# Design review: a minibinder against a Parapedobacter DUF2383 protein

The target is a DUF2383 domain-containing protein from Parapedobacter.

Target sequence: MENLNITMECLHDLVAFHTERIKGYETLLTALPPESQHLTTLFDAFIKQSVDMKAELLGAAGAVWGAGEKQAQQQGKFGLAWSVVKAVFSSRMPTYPLEKCKSGENALLIAYHSIEGTEGLHPSVRTLVNRQKREVIDARDWIVPFERRGTPPSHRQLATVS

Starting binder: MSKDERNKELKKYLKVAVSFIKEQKEDKNLLRDVYEVFKIFFEKHGEKFDVEKFKEHLIEALKEAYEDLDGNFDGNLDELLEEAKNL

Computed backbone of the complex, before any changes:
Amino acid sequence: MENLNITMECLHDLVAFHTERIKGYETLLTALPPESQHLTTLFDAFIKQSVDMKAELLGAAGAVWGAGEKQAQQQGKFGLAWSVVKAVFSSRMPTYPLEKCKSGENALLIAYHSIEGTEGLHPSVRTLVNRQKREVIDARDWIVPFERRGTPPSHRQLATVS
Amino acid sequence: MSKDERNKELKKYLKVAVSFIKEQKEDKNLLRDVYEVFKIFFEKHGEKFDVEKFKEHLIEALKEAYEDLDGNFDGNLDELLEEAKNL
Repeated sequence: MENLNITMECLHDLVAFHTERIKGYETLLTALPPESQHLTTLFDAFIKQSVDMKAELLGAAGAVWGAGEKQAQQQGKFGLAWSVVKAVFSSRMPTYPLEKCKSGENALLIAYHSIEGTEGLHPSVRTLVNRQKREVIDARDWIVPFERRGTPPSHRQLATVS
Repeated sequence: MSKDERNKELKKYLKVAVSFIKEQKEDKNLLRDVYEVFKIFFEKHGEKFDVEKFKEHLIEALKEAYEDLDGNFDGNLDELLEEAKNL
């Protein structure tokens, strides 16, 4: 059975997660050392992805409540997963920017996995959450090639990512 | 939050995380990333990270996730348990 309160809480949580993801990557962009400037393309892509996904989630919130916006803006309260996502994306820049990337993306994906399995979630929102989860998986998998080299990739290699 | 509530939330989170690890074809790097995420979390909140308690809960979650009602154990469980113990 659908539960509109649970559905709206899940949607607001995901919007908050993407807000933290955007803030985290914007912070990384302002602090990138010269040897890591090739990561700008990757981080900009993740920011854009989160901006687009937030718009989709807000649109789904409107559709669940009908044609008009009915809910006051409320920050969702989702226990440990919210705290973990926020902690990773708001933490200090580590020695390896890609390590923070991986940790943050996987924290976000675990949160997506939890929400995807939530009992009472509206079917259309579950479909949206599943698609966004798969797209974030694909985005995370772009990080792996950079890590496997053991050194920062050259800008020529990053130019083919976008 | 009480210690009992914190332990319940950690167990719940690790069950979800292990379910995701299973979905991702038992990626051992993902298991290490879960460990790193909690290390960051405890550092940010100024709390001591009880690594042994975390490992205990993670191992429990791994065993539960691979206990299939149909009796289908993945041979990778032993590898994941060894990785968890060596975190």

The site is largely helical. The target presents a nonpolar surface of Leu80, Val84, Ala87, Val88, Ala107, Leu109 and Ile110, alongside polar and charged residues such as Asn106, His113, Lys133 and Arg140. The 87-residue binder meets it with its first two helices and their connecting loop.

All structures and effects on binding described here are computed predictions, not measurements. Each trial edits the parent sequence, meaning the best binder so far, and is compared with it.

Trial 1. S19Y/V37L/F41N edits both helices. Binder Ser19 hydrogen-bonds to target His113, while Val37 and Phe41 cover the target's nonpolar surface around Val84. The combination is expected to hurt greatly, and the variant cannot be placed reliably. Replacing a large ring with a small amide may sacrifice nonpolar contact, but the three effects cannot be separated.

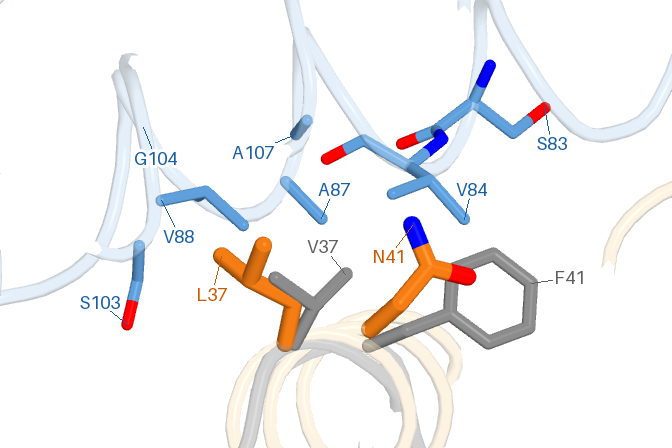
V37L/F41N laid onto the parent's pose near target Val84, Val88 and Ala107, with old side chains gray, new ones orange and target residues blue. Here and below, any dashes link polar atoms that lie close in one sampled model; a bond that most other predictions lack is treated as absent in the text.

Trial 2. F20L replaces a helix 1 ring that rests against target Leu109, Ile110, His113 and Lys133. This is expected to hurt. Leucine keeps the first three contacts but loses Lys133, suggesting that the position needs the reach or flat face of phenylalanine as well as its nonpolar character.

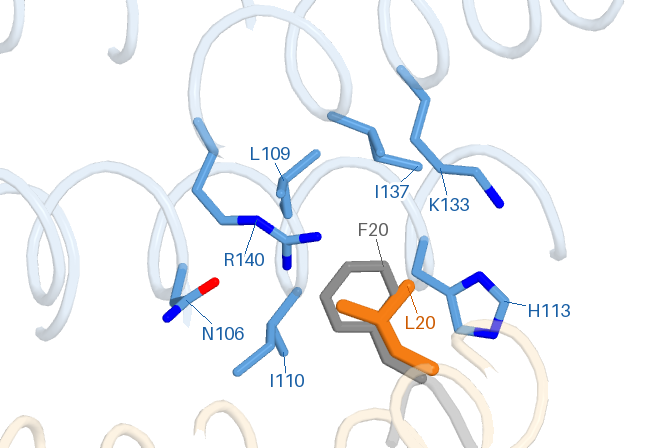
F20L beside target Leu109, Ile110, His113 and Lys133.

Trial 3. E9V/A17L/F20L joins the same edit to two more in helix 1, where Glu9 touches target Leu80 and Ala17 touches target Ile110. The set is expected to hurt badly. No dependable complex emerges, though a larger residue at 17 could plausibly crowd the interface and add to the cost of F20L.

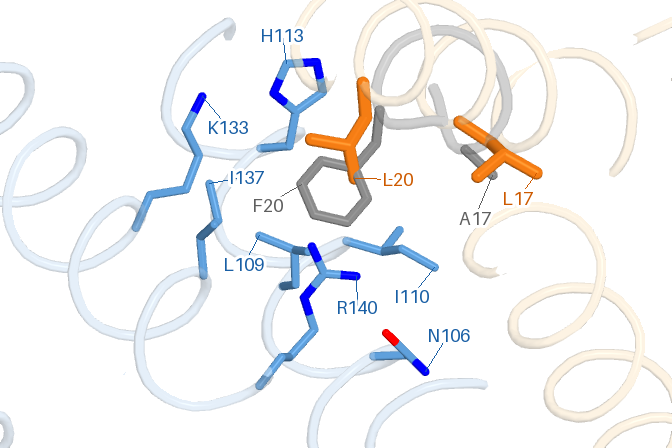
A17L/F20L near target Leu109, Ile110 and His113.

Trial 4. E23D/D33E/F38H alters three kinds of contact. Binder Glu23 forms a salt bridge with target Lys133, Asp33 hydrogen-bonds to target Asn106, and Phe38 lies against target Leu80 and Val84. Together the edits are expected to hurt. Glu33 retains the hydrogen bond, but the shorter Asp23 loses the bridge and the more polar His38 loses Leu80. Either loss could be responsible.

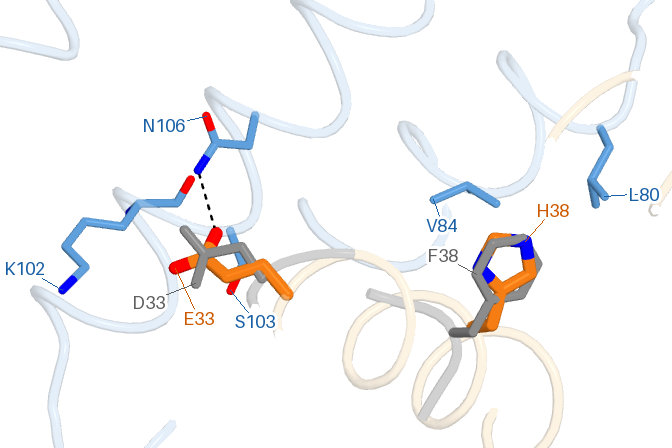
D33E/F38H with target Leu80, Val84 and Asn106.

Trial 5. L10K/E23K/F41R introduces three positive charges. Binder Leu10 grazes target Leu80, Glu23 pairs with target Lys133, and Phe41 covers target Leu80, Ser83, Val84 and Ala87. The change is expected to hurt severely, and the binder's placement becomes uncertain. Repulsion from Lys133 and charge on a nonpolar patch are both plausible causes.

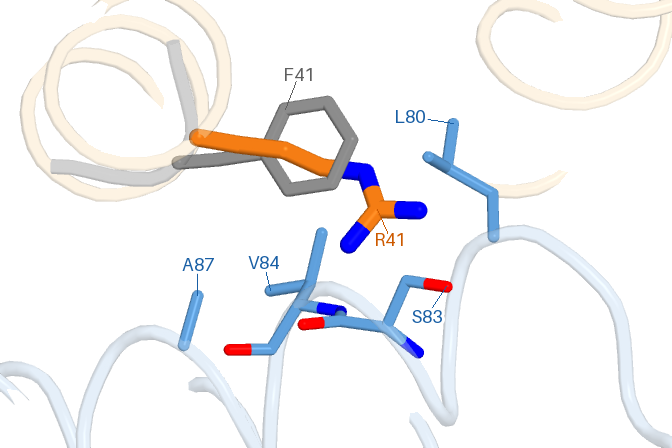
F41R laid onto the parent's pose by target Leu80, Ser83, Val84 and Ala87.

Trial 6. A17S/F20W/D33V changes two residues that touch target Ile110, along with the aspartate bonded to target Asn106. It is expected to hurt considerably. Binder Trp20 adds contact with target Ile137 and Val33 meets target Ser103 and Ala107, but the hydrogen bond goes, Ser17 only skims Ile110, and the binder shifts. The new contacts may come at the expense of the overall fit.

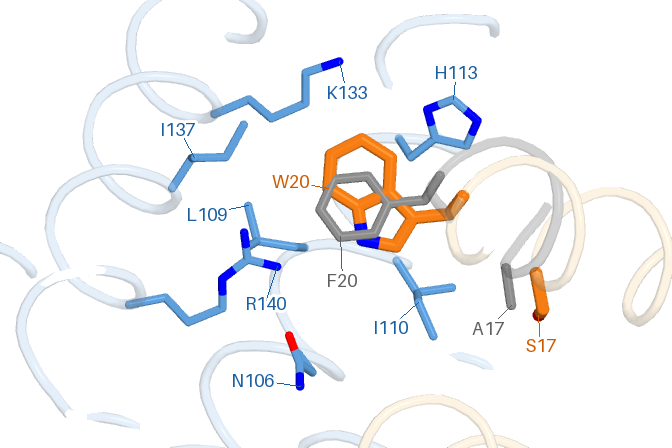
A17S/F20W near target Ile110, His113, Lys133 and Ile137.

Trial 7. E23L/V37T/I40M replaces the partner of target Lys133 and two helix 2 residues that touch target Val88. These edits are expected to hurt greatly. With no trustworthy pose, the cause is open, although leucine cannot form a salt bridge and threonine puts a hydroxyl into a mostly nonpolar contact.

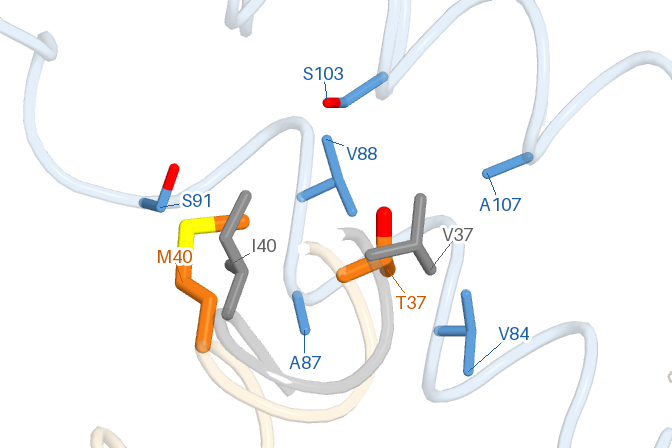
V37T/I40M laid onto the parent's pose near target Val84, Val88 and Ala107.

Trial 8. F41Y adds a hydroxyl to the ring lying on target Leu80, Ser83, Val84 and Ala87. Predicted binding is essentially unchanged, and the parent sequence stays. Tyrosine keeps all four contacts, so the shared ring seems to be what matters.

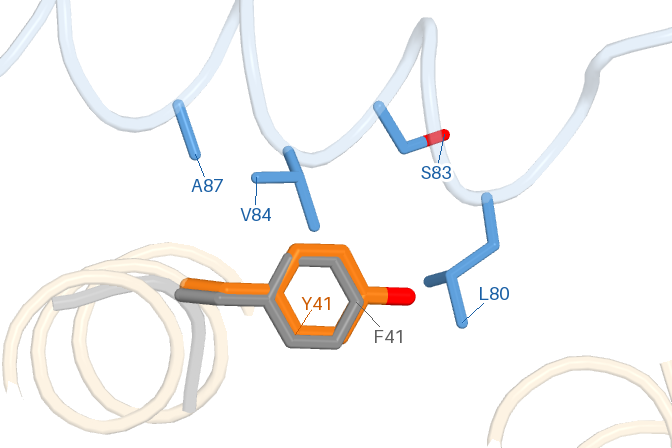
F41Y against target Leu80, Ser83, Val84 and Ala87.

Trial 9. E23Q/D33E/F41H edits that ring and the partners of target Lys133 and Asn106. The trio is expected to hurt badly. Binder Gln23 hydrogen-bonds to Lys133, Glu33 bonds to target Ser103 but nears the like-charged target Glu99, and His41 keeps the ring's contacts while bonding to target Ser83. These hydrogen bonds apparently cannot make up for poorer charge pairing or a more polar ring.

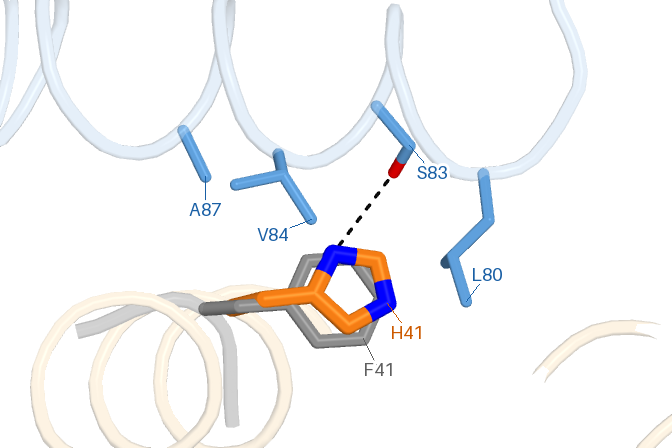
F41H beside target Leu80, Ser83, Val84 and Ala87.

Trial 10. Y13W/F20V/F41E exchanges three binder aromatics: Tyr13 on target Leu80, Ala81 and Ile110, Phe20 by target His113, and Phe41 by target Val84. This is expected to hurt severely, and no reliable arrangement is found. Losing both phenylalanine rings is a likely cause, leaving the effect of tryptophan unknown.

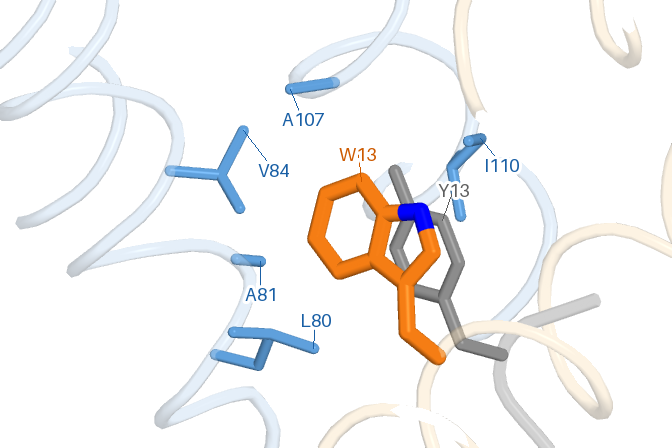
Y13W near target Leu80, Ala81 and Ile110.

Trial 11. E23R reverses the charge of the residue that pairs with target Lys133 and sits near target Glu116. On its own, this edit is expected to hurt greatly. Arginine gains no bridge to Glu116 and merely brushes target His113. The pairing with Lys133 therefore appears to outweigh any repulsion between the two glutamates.

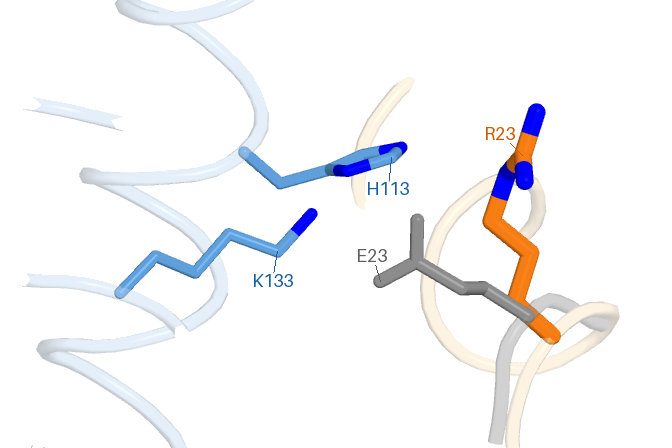
E23R with target His113 and Lys133.

Trial 12. D33E lengthens by one carbon the acid that hydrogen-bonds to target Asn106. It is expected to help and enters the parent sequence. Glu33 only grazes target Lys102 and Asn106, and binder Tyr13 gains target Val84 while several other contacts lapse, so the contacts do not explain the gain. In trials 4 and 9, the accompanying edits probably masked any benefit.

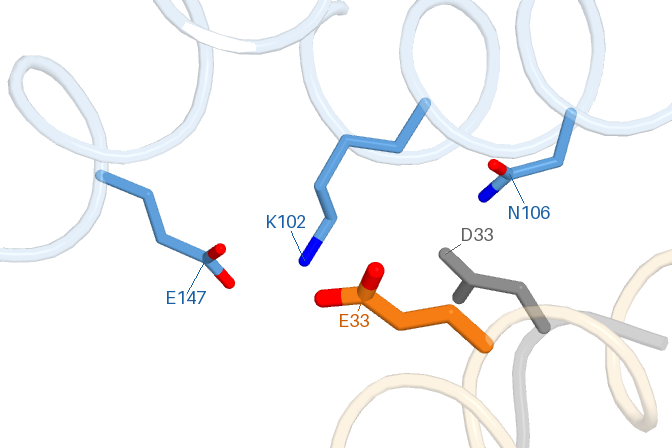
D33E beside target Lys102 and Asn106.

Trial 13. Y13R/L30T/E33K replaces the tyrosine now spanning target Leu80, Ala81, Val84 and Ile110, plus two residues in light contact with target Asn106. The edits are expected to hurt badly and leave the pose unresolved. Arginine may suit that nonpolar patch poorly, and the charge reversal at 33 could also contribute.

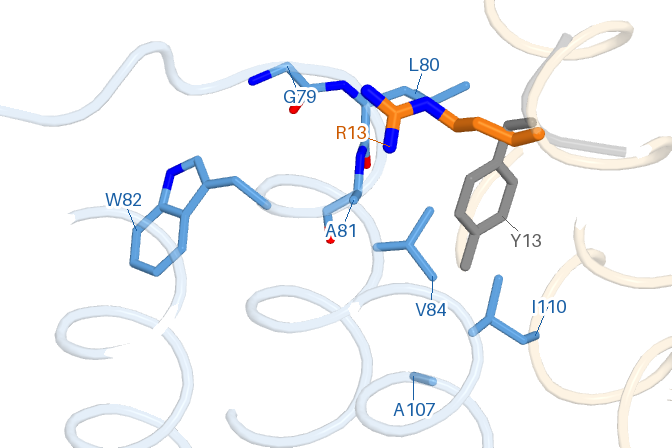
Y13R laid onto the parent's pose near target Leu80, Ala81, Val84 and Ile110.

Trial 14. Y13W/E23A/E36F changes the same tyrosine, the glutamate paired with target Lys133, and another that skims target Ser103. The combination is expected to hurt considerably. Binder Trp13 trades target Val84 for Ala111 and Ser114, Phe36 gains nothing, and Ala23 loses the salt bridge. That loss fits trial 11, though it is not isolated here.

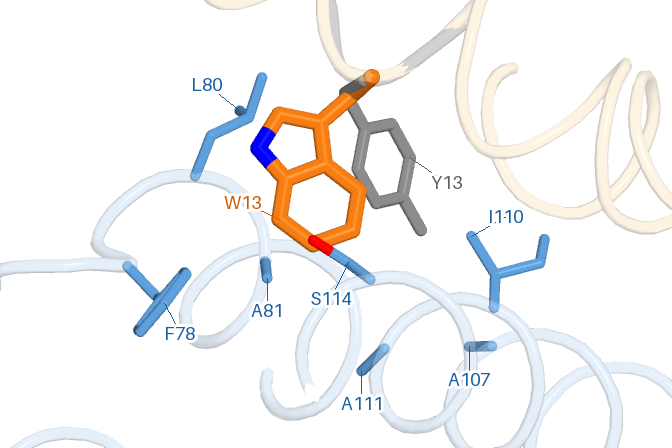
Y13W among target Leu80, Ile110, Ala111 and Ser114.

Trial 15. Q24R/E36Q/E43Q makes the binder's net charge more positive. Its loop residue Gln24 hydrogen-bonds to target Arg140, Glu36 grazes target Ser103, and Glu43 has no lasting contact. The set is expected to help, and all three edits are carried forward. Arg24 lies against target Ile137, close to Arg140, and Gln36 hydrogen-bonds to target Glu99. Binder Asp27 and Glu33 now form salt bridges with Arg140, and Tyr13 bonds to the backbone of target Ala111. This wider network may outweigh repulsion between the arginines.

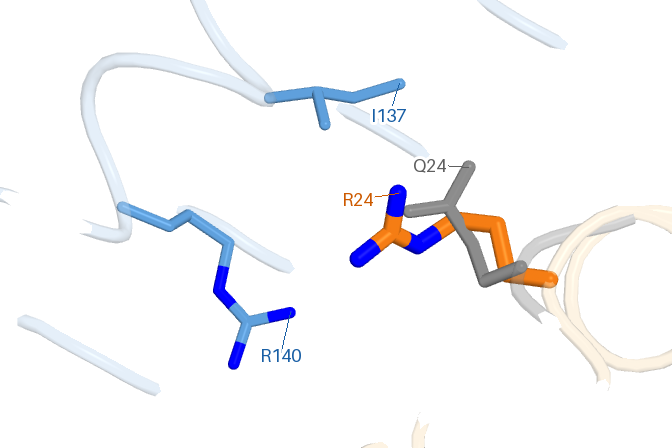
Q24R beside target Ile137 and Arg140.

Trial 16. F41Q puts a flexible amide in place of the ring on target Leu80, Ser83 and Val84. It is expected to hurt greatly. Glutamine scarcely reaches those residues, and the binder loses its bond to target Ala111 and both bridges to target Arg140, although its Glu26 forms another. The ring probably helps seat the whole interface.

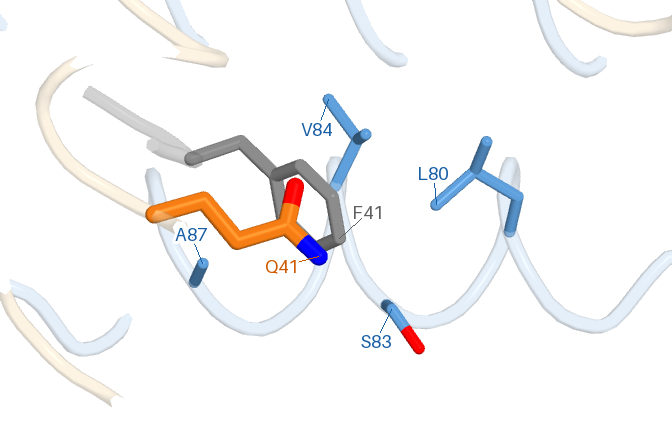
F41Q near target Leu80, Ser83 and Val84.

Trial 17. V16I/S19D/E33D edits the valine on target His113 and Ser114, the serine bonded to His113, and the glutamate linking target Asn106 and Arg140. Little difference is expected, and the parent sequence is retained. Binder Ile16 keeps both contacts, while Asp19 and Asp33 lose those polar bonds. Given trial 12, either another edit compensates or length at 33 matters less in this background.

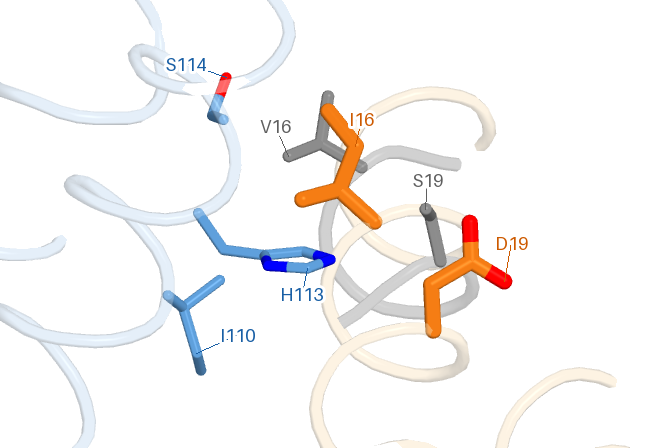
V16I/S19D with target Ile110, His113 and Ser114.

Trial 18. R24Q restores glutamine where arginine rests on target Ile137 near Arg140. The reversion is expected to hurt, so Arg24 stays. Gln24 regains its hydrogen bond to Arg140, but the Ile137 contact disappears, as do binder Glu33's salt bridge and Phe20's contact with target Ile110. This supports a share for Arg24 in the gain of trial 15, perhaps through packing by its long side chain.

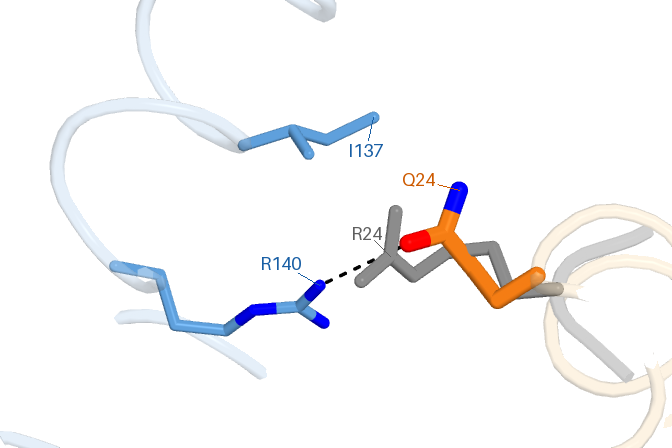
R24Q beside target Ile137 and Arg140.

The best design comes from trial 15 and carries Q24R/D33E/E36Q/E43Q. It is predicted to bind far better than the starting binder, with a confidently modelled interface.

Final binder: MSKDERNKELKKYLKVAVSFIKERKEDKNLLREVYQVFKIFFQKHGEKFDVEKFKEHLIEALKEAYEDLDGNFDGNLDELLEEAKNL

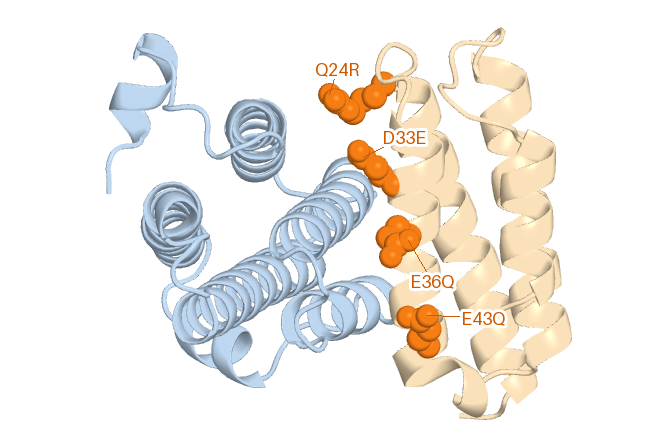
The final complex, with the target pale blue, the binder pale orange and the side chains that differ from the start as orange spheres.

The predictions favor a binder that covers the target's nonpolar surface with aromatic rings. Position 41 takes phenylalanine or tyrosine against target Leu80 and Val84, and position 20 prefers phenylalanine to leucine beside target Ile110 and His113. Binder Tyr13, a small Ala17 and a nonpolar Val37 also look worth keeping, although they are changed only in combinations.

Around that core, the predictions favor glutamate at 23 to reach target Lys133 and arginine at 24 against target Ile137. Acids at 27 and 33 pair with target Arg140, with the advantage of glutamate at 33 possibly depending on context. Binder Gln36 and Gln43 belong to the best design without being tested alone, and positions 16 and 19 seem to allow some variation. The main things to avoid are strongly polar or charged replacements for the aromatic core, loss or reversal of the charge at 23, and trading existing packing for a new hydrogen bond.